Interviewer: The target is an EVE domain-containing protein: MNFFLLKTEPDDYNIDALARDGETLWDGVENALALKHLRAVKKGDKCFIYHTGKEKRIVGLAEAVADASNEKDATCQLKFLEKFATPLSLAEMKNIDVFQAFELLRLPRLSVMPVPAAIVQEILKRVR

The starting minibinder is: SELEARENQKALDAFRARVEELRAMAEALATKEVLEQIDELIHAIFAEVKRTENPEYRSLLISTRVAARKLFRKARRSDKARMEAEEANQ

The two are predicted to dock like this:
């Protein structure tokens, strides 16, 4: 089981909308590297939800309910799992050594990325 | 089957027509009611994506849903800009 991080503009689709809907189709990913990562998502994998814009924080968790599609316009069906009581901001992550190699910090335009196990553990300690 | 293919094409045409109808409404005035109708369409298309086992039809449905989501984002920005302009005039 692997973890990914997915970015969304909170004014367009946010963690509260995902909680209300219960599930959604994660679509509209166009960047080639982001599509490569999205296609790697398997049923049962977890996805951190990250709010972009002025918020810039990890706000919740979803689960892939099926393997992501392998088509040119890859999609992934996600169900809501959790809205974090203590979101983890990008500013906080920049001050913590374990996050310095995290693609979120290194590739600001990347919207879908894998999250290594050490980083997963650090995120979960701070958001719960 | 030919019946399934015709029913699928009819449903797809209806979704696409609804997108264009809502686009015209949003271009005229992107109200909260228009945004809610776009959101309802997005959910309706997703329900059909989940129901069908036809991969070609599913791909076209997903493409249509992407178009509806782009319309939603554009309409939402327009509604927000109008509300901010109205607040600045109070």
């Amino acid at each position: 089981m692997n973890f990914f991080l997915l970015k969304t503009e909170p004014d367009d689709y946010n963690i509260d909308a995902l909680a209300r809907d219960g599930e959604t189709l994660w679509d509209g990913v166009e960047n080639a590297l982001a599509l490569k990562h999205l296609r790697a998502v398997k049923k049962g994998d977890k996805c951190f939800i990250y709010h972009t814009g002025k918020e810039k924080r990890i706000v919740g968790l979803a689960e892939a309910v099926a393997d992501a599609s392998n088509e040119k316009d890859a999609t992934c069906q996600l169900k809501f799992l959790e809205k974090f009581a203590t979101p983890l901001s990008l500013a906080e992550m920049k001050n913590i050594d374990v996050f310095q190699a995290f693609e979120l910090l290194r590739l600001p335009r990347l919207s879908v990325m894998p999250v290594p196990a050490a980083i997963v553990q650090e995120i979960l300690k701070r958001v719960r | 089957s030919e019946l399934e293919a015709r029913e699928n094409q009819k449903a797809l045409d209806a979704f696409r027509a609804r997108v264009e109808e809502l686009r015209a409404m949003a271009e005229a005035l992107a109200t909260k009611e228009v945004l809610e109708q776009i959101d309802e369409l997005i959910h309706a298309i997703f329900a059909e994506v989940k129901r069908t086992e036809n991969p070609e039809y599913r791909s076209l449905l997903i493409s249509t849903r992407v178009a509806a989501r782009k319309l939603f984002r554009k309409a939402r920005r327009s509604d927000k800009a109008r509300m901010e302009a109205e607040e600045a005039n109070q």

Designer: All structures and outcomes here are computed predictions about the interface, not measurements.

Interviewer: The first step is R76N. On the binder's third helix, R76 rests against target D11 and hydrogen-bonds to its backbone. What happens?

Designer: It ranks far worse than the start, our baseline. No reliable binding arrangement emerges; asparagine may be too short to reach D11, and lacks a complementary charge.

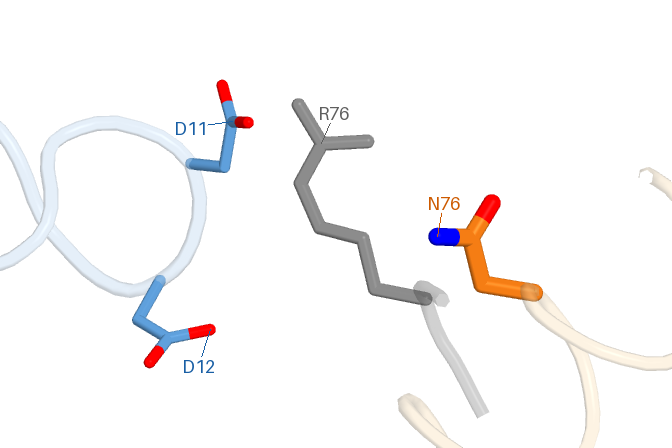
R76N near target D11 and D12, with the old side chain gray, the new one orange and target residues blue. These views use one predicted model apiece and draw its polar contacts as dashes; the text follows the consensus of the predictions, so the two can differ.

Interviewer: What about R69H, on the same helix, where arginine forms a salt bridge with target D27?

Designer: That is predicted to destabilize the complex greatly. The binder's placement becomes uncertain, plausibly because a shorter, mostly neutral histidine cannot maintain the bridge.

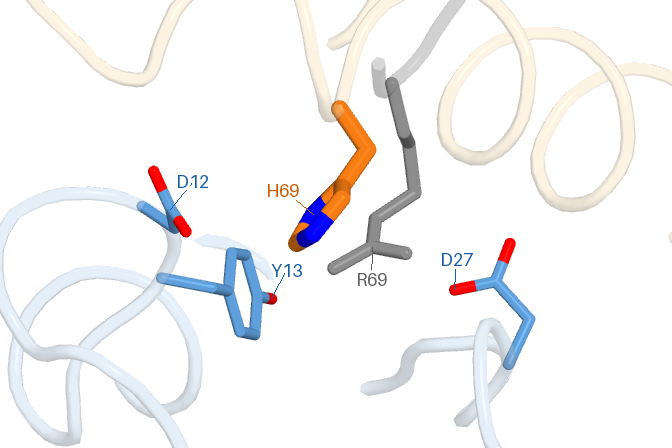
R69H with target D12, Y13 and D27.

Interviewer: One turn along, binder R73 lies against target D12. How does R73I fare?

Designer: It ranks far worse, with no dependable docking. A branched hydrocarbon probably suits this acidic patch poorly.

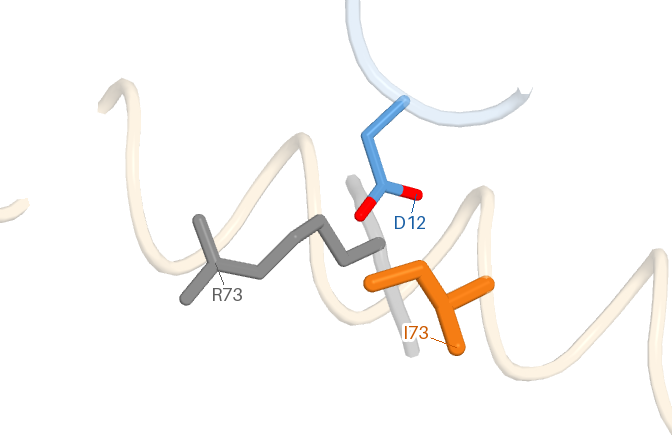
R73I laid onto the baseline pose, beside target D12.

Interviewer: R76K keeps the positive charge at the contact with target D11. And the result?

Designer: It ranks far worse. Lysine only grazes D11. Binder L61 gains contact with target L25, but binder I62, V66 and R73 lose theirs with L25, D27 and D12, respectively. Charge alone seems insufficient without arginine's reach and hydrogen-bonding geometry.

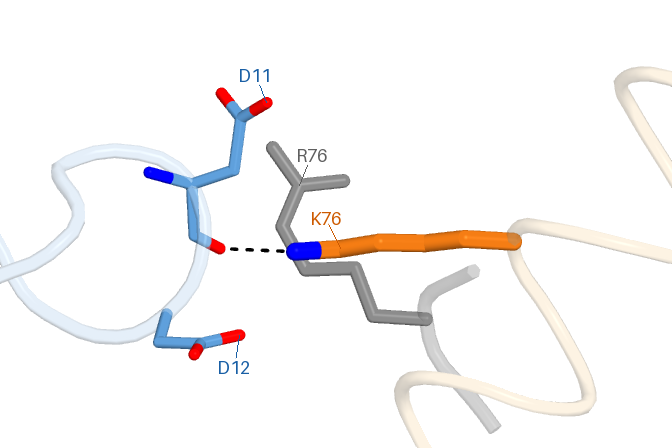
R76K with target D11 and D12.

Interviewer: S63E/R76M changes that arginine and a third-helix serine with no consistent target contact. What follows?

Designer: Strong destabilization is predicted. E63 finds no regular partner, and M76 hardly reaches target D11. The lost backbone hydrogen bond fits the other R76 results, though S63E may contribute.

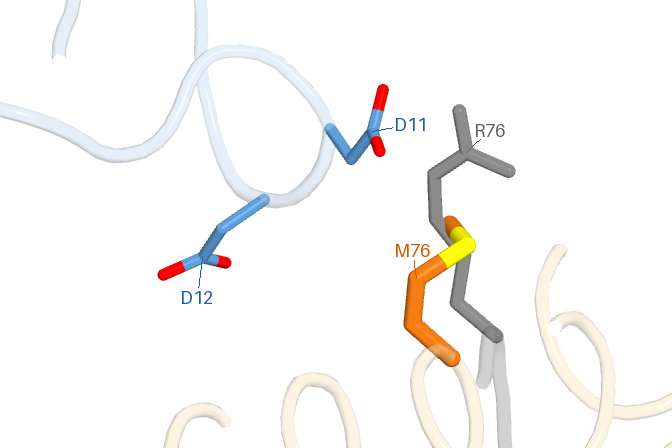
R76M with target D11 and D12.

Interviewer: And R65Y/R69D? Both binder arginines pair with target D27, while R65 also leans on L25 and hydrogen-bonds to its backbone and to T24.

Designer: The pair ranks far worse. The binder docks differently: Y65 meets target M1, F3, K46 and L124, while D69 hydrogen-bonds to target N2 and touches A117. Trading two positive charges for a negative one likely disfavors the original acidic site.

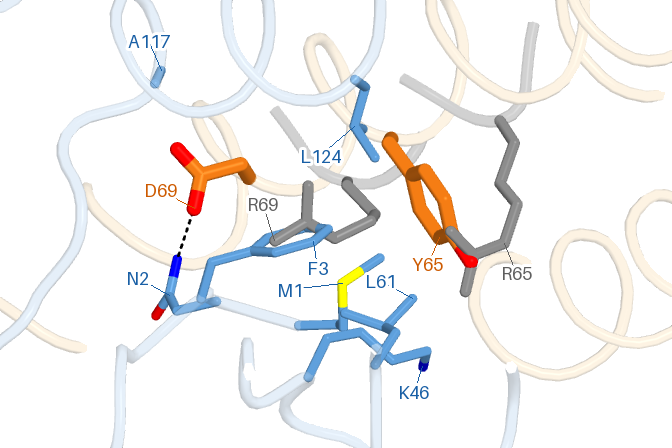
R65Y/R69D, with the old binder laid onto the new pose, near target M1, N2, F3, K46, A117 and L124.

Interviewer: How about R65P/R69I, replacing those same partners of target D27?

Designer: This ranks far worse too, and yields no trustworthy pose. Neither residue can form a salt bridge, and proline may also distort the helix.

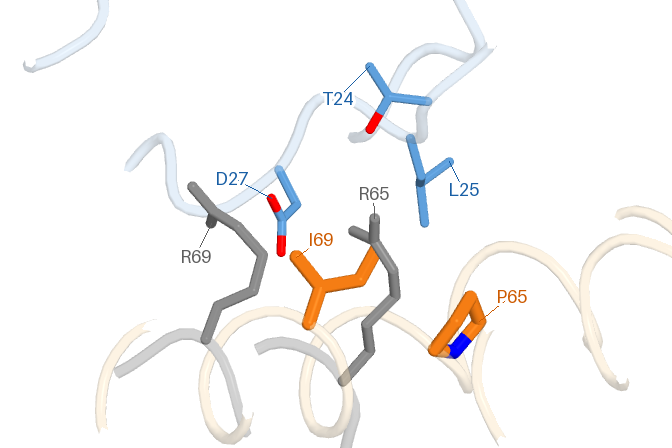
R65P/R69I with target T24, L25 and D27.

Interviewer: What does R73K/R76H do, at the contacts with target D12 and D11?

Designer: It is predicted to destabilize the complex severely, leaving the docking unresolved. Losing R76 could suffice, so the effect of lysine at 73 is unclear.

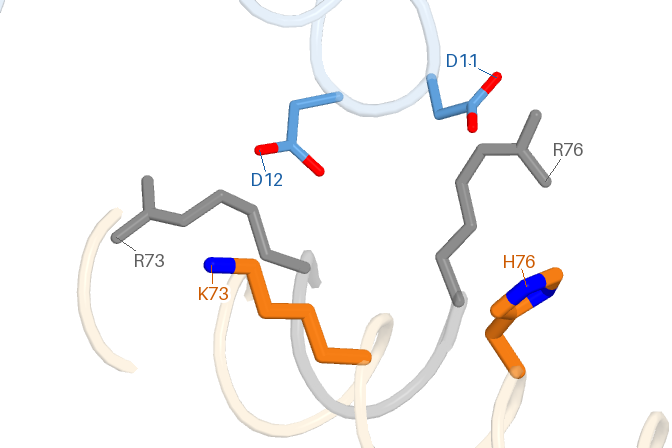
R73K/R76H with target D11 and D12.

Interviewer: On the binder's second helix, F46 nestles against target E23, T24, L25 and Q77. What of F46Y/R65M, which also replaces the arginine bonded to T24, L25 and D27?

Designer: It ranks worse. Y46 keeps the ring's contacts and adds hydrogen bonds to E23 and Q77, while M65 retains only packing against L25. Binder R69 picks up the bonds to T24 and L25, and binder S63 bonds to target D73, but R76 loses its packing against target D11. Extra hydrogen bonds guarantee nothing, and neither mutation can be blamed alone.

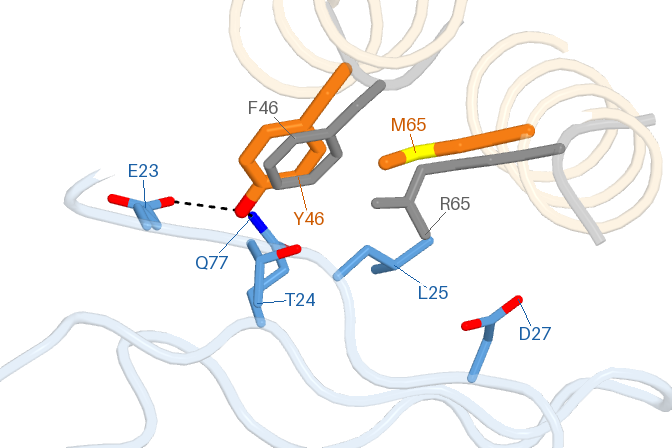
F46Y/R65M with target E23, T24, L25, D27 and Q77.

Interviewer: H43W/F46M changes that phenylalanine and nearby binder H43, which touches and hydrogen-bonds to target D21. How does it compare?

Designer: It ranks far worse, without a convincing placement. Tryptophan may crowd D21, or flexible methionine may substitute poorly for a flat ring.

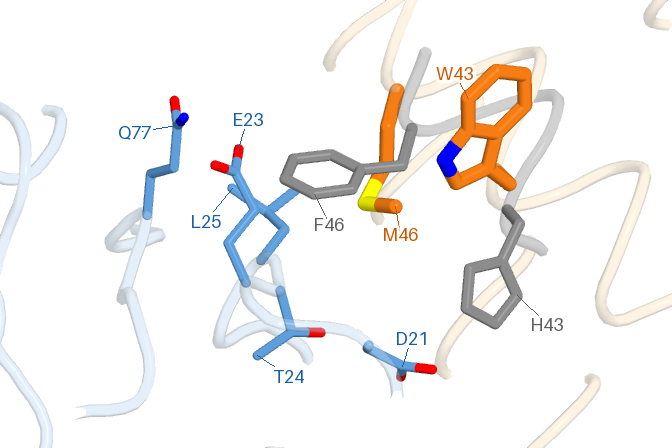
H43W/F46M laid onto the baseline pose, with target D21, E23, T24, L25 and Q77.

Interviewer: And H43N alone, opposite target D21?

Designer: A large destabilization is predicted, and the pose is uncertain. Asparagine can donate hydrogen bonds, so histidine's reach or ring shape probably matters too.

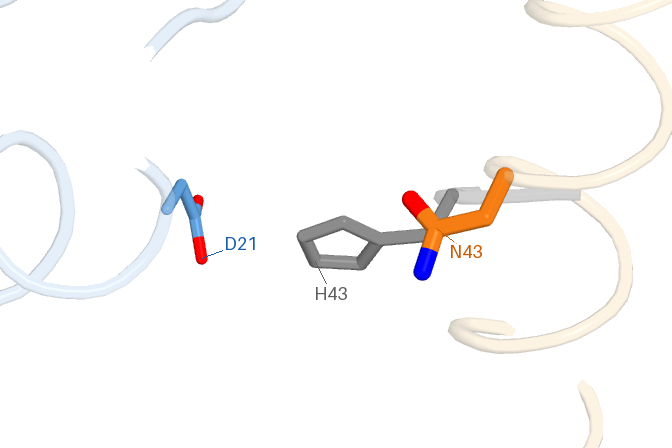
H43N laid onto the baseline pose, beside target D21.

Interviewer: What about D39E/H43Y? One turn from the histidine's contact with target D21, binder D39 just brushes target R20.

Designer: That ranks worse. E39 still only brushes R20, and Y43 makes scant contact with D21. The missing hydrogen bond is a likely cause, though the mutations come together.

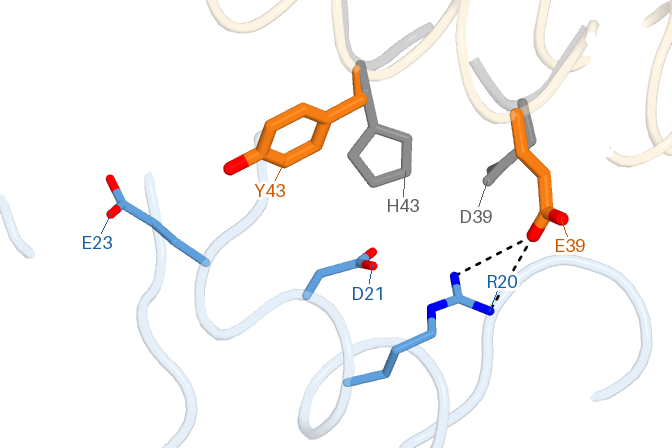
D39E/H43Y with target R20, D21 and E23.

Interviewer: L29E/A88K changes a binder loop and the end of the third helix, neither residue touching the target consistently. What happens?

Designer: It ranks better and becomes the baseline. Neither new residue engages the target steadily, and binder I62 and V66 lose contact with target T75 and D27, respectively. The contacts don't explain the gain.

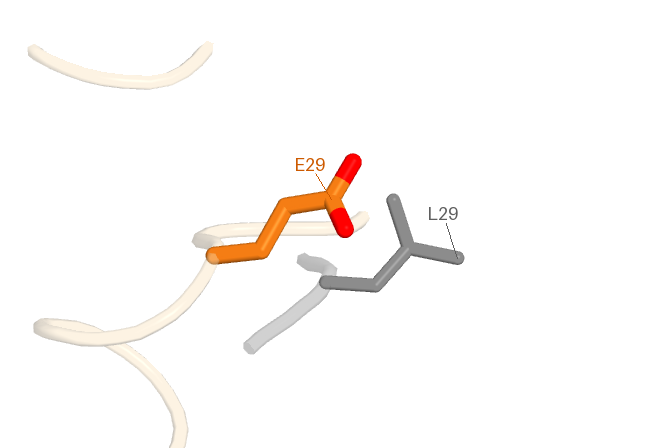
L29E, with no target residue close enough to draw.

Interviewer: On that baseline, how does I62L/R65Y fare? Both binder residues touch target L25, and R65 has its polar links to T24, L25 and D27.

Designer: It is predicted to destabilize the complex. Both replacements still touch L25, and tyrosine bonds to its backbone, but the links to T24 and D27 disappear. The cost could lie in tyrosine's fit or leucine's different branching.

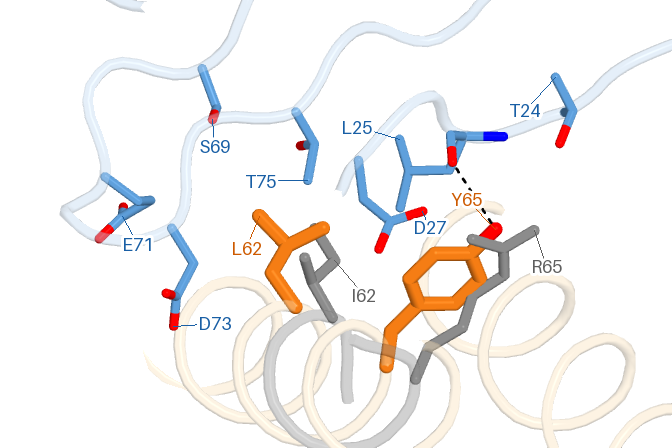
I62L/R65Y with target residues including T24, L25, D27 and T75.

Interviewer: And H43N/F72G, changing the partner of target D21 and a third-helix ring that skims target D12?

Designer: The design ranks far worse, with no settled arrangement. H43N did that alone earlier, and glycine may additionally loosen the helix.

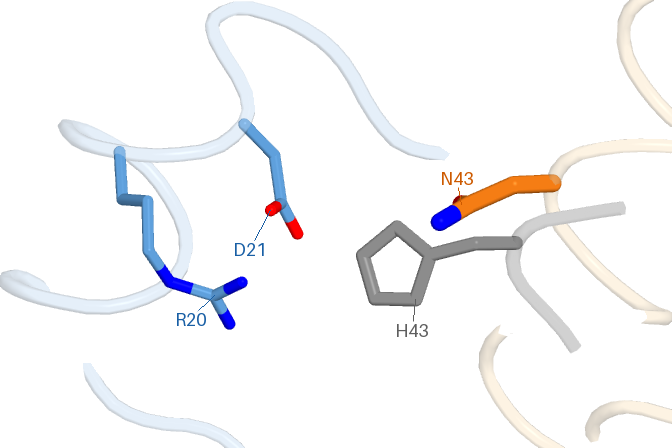
H43N laid onto the baseline pose, near target R20 and D21.

Interviewer: What does R65F do to the design, given the arginine's bonds to target T24, L25 and D27?

Designer: It is predicted to stabilize the complex, and joins L29E/A88K in the baseline. F65 simply lies against L25. Binder R69 now touches target Y13 and hydrogen-bonds to T24, while binder R77 gains a salt bridge with target D12. The ring plausibly suits the nonpolar leucine while R69 takes over polar duties. Earlier replacements at 65 all carried a second mutation, which obscured their own effects.

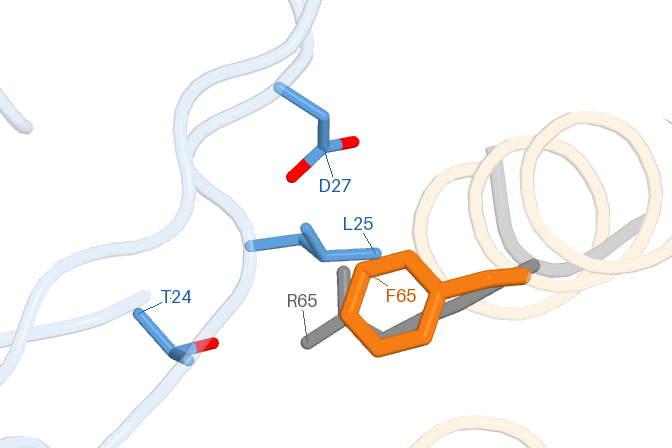
R65F with target T24, L25 and D27.

Interviewer: How about F72Y, at the glancing contact with target D12?

Designer: It ranks about the same, so the baseline stays. Tyrosine also only skims D12, and its hydroxyl apparently adds little.

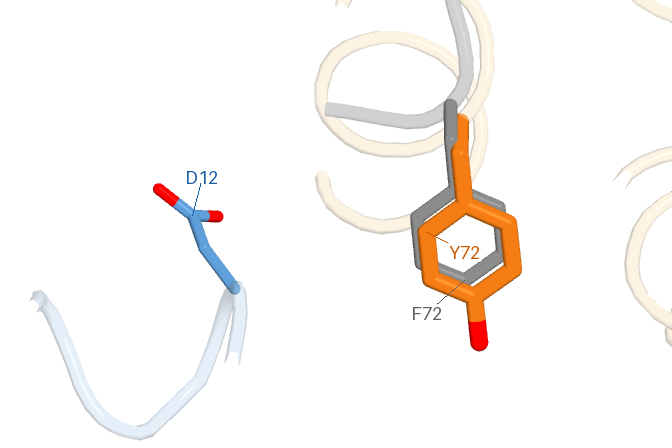
F72Y beside target D12.

Interviewer: And D13E, at a position in the binder's first helix with no regular target partner?

Designer: The ranking is essentially unchanged, and the mutation isn't kept. Glutamate finds no lasting contact either, as one might expect when the charge is preserved away from the interface.

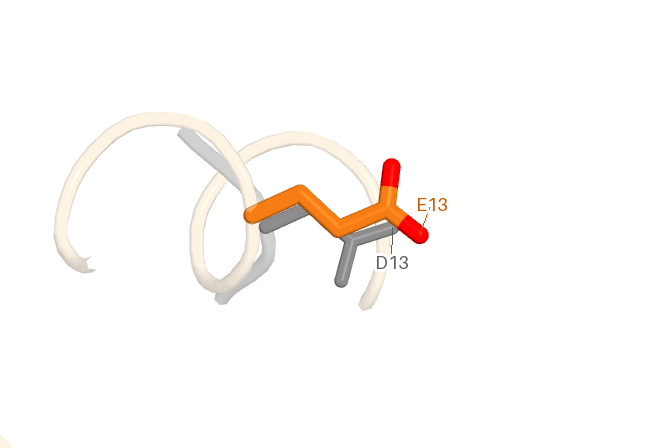
D13E, with no target residue near enough to show.

Interviewer: Which design is best overall?

Designer: L29E/R65F/A88K, which ranks far better than the start and has a confidently predicted interface: SELEARENQKALDAFRARVEELRAMAEAEATKEVLEQIDELIHAIFAEVKRTENPEYRSLLISTFVAARKLFRKARRSDKARMEAEEKNQ

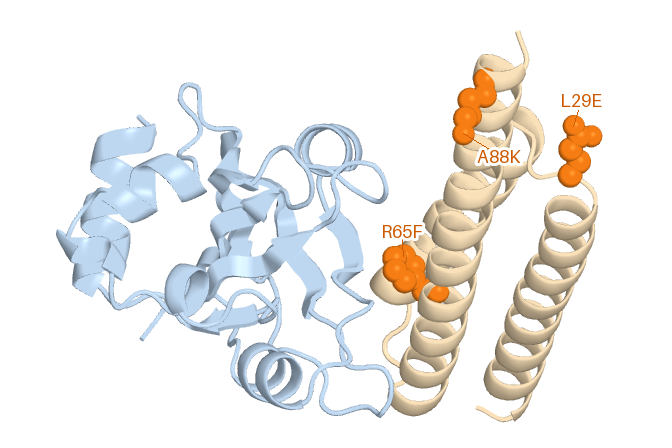
The whole final complex, with the target pale blue, the binder pale orange and the side chains of L29E/R65F/A88K as orange spheres.

Interviewer: So what does this target want from a binder?

Designer: The predictions favor a row of positive side chains along the third helix, facing the target's acidic loops. Binder R69 and R73 form salt bridges with target D27, R77 with D12, and K80 with D11. Binder R76 hydrogen-bonds to the D11 backbone, a role even lysine doesn't fill.

They also favor phenylalanines at binder positions 46 and 65, against the target strand carrying L25, and histidine at 43 to bond with target D21. Around these, binder K50 pairs with target E23, while binder S59 and S63 hydrogen-bond to target E71 and D73, respectively.

They argue against replacing binder H43, R69, R73 or R76. More tentatively, since these appear only in paired mutations, they discourage putting proline or glycine in the third helix, or acidic side chains on its target-facing surface.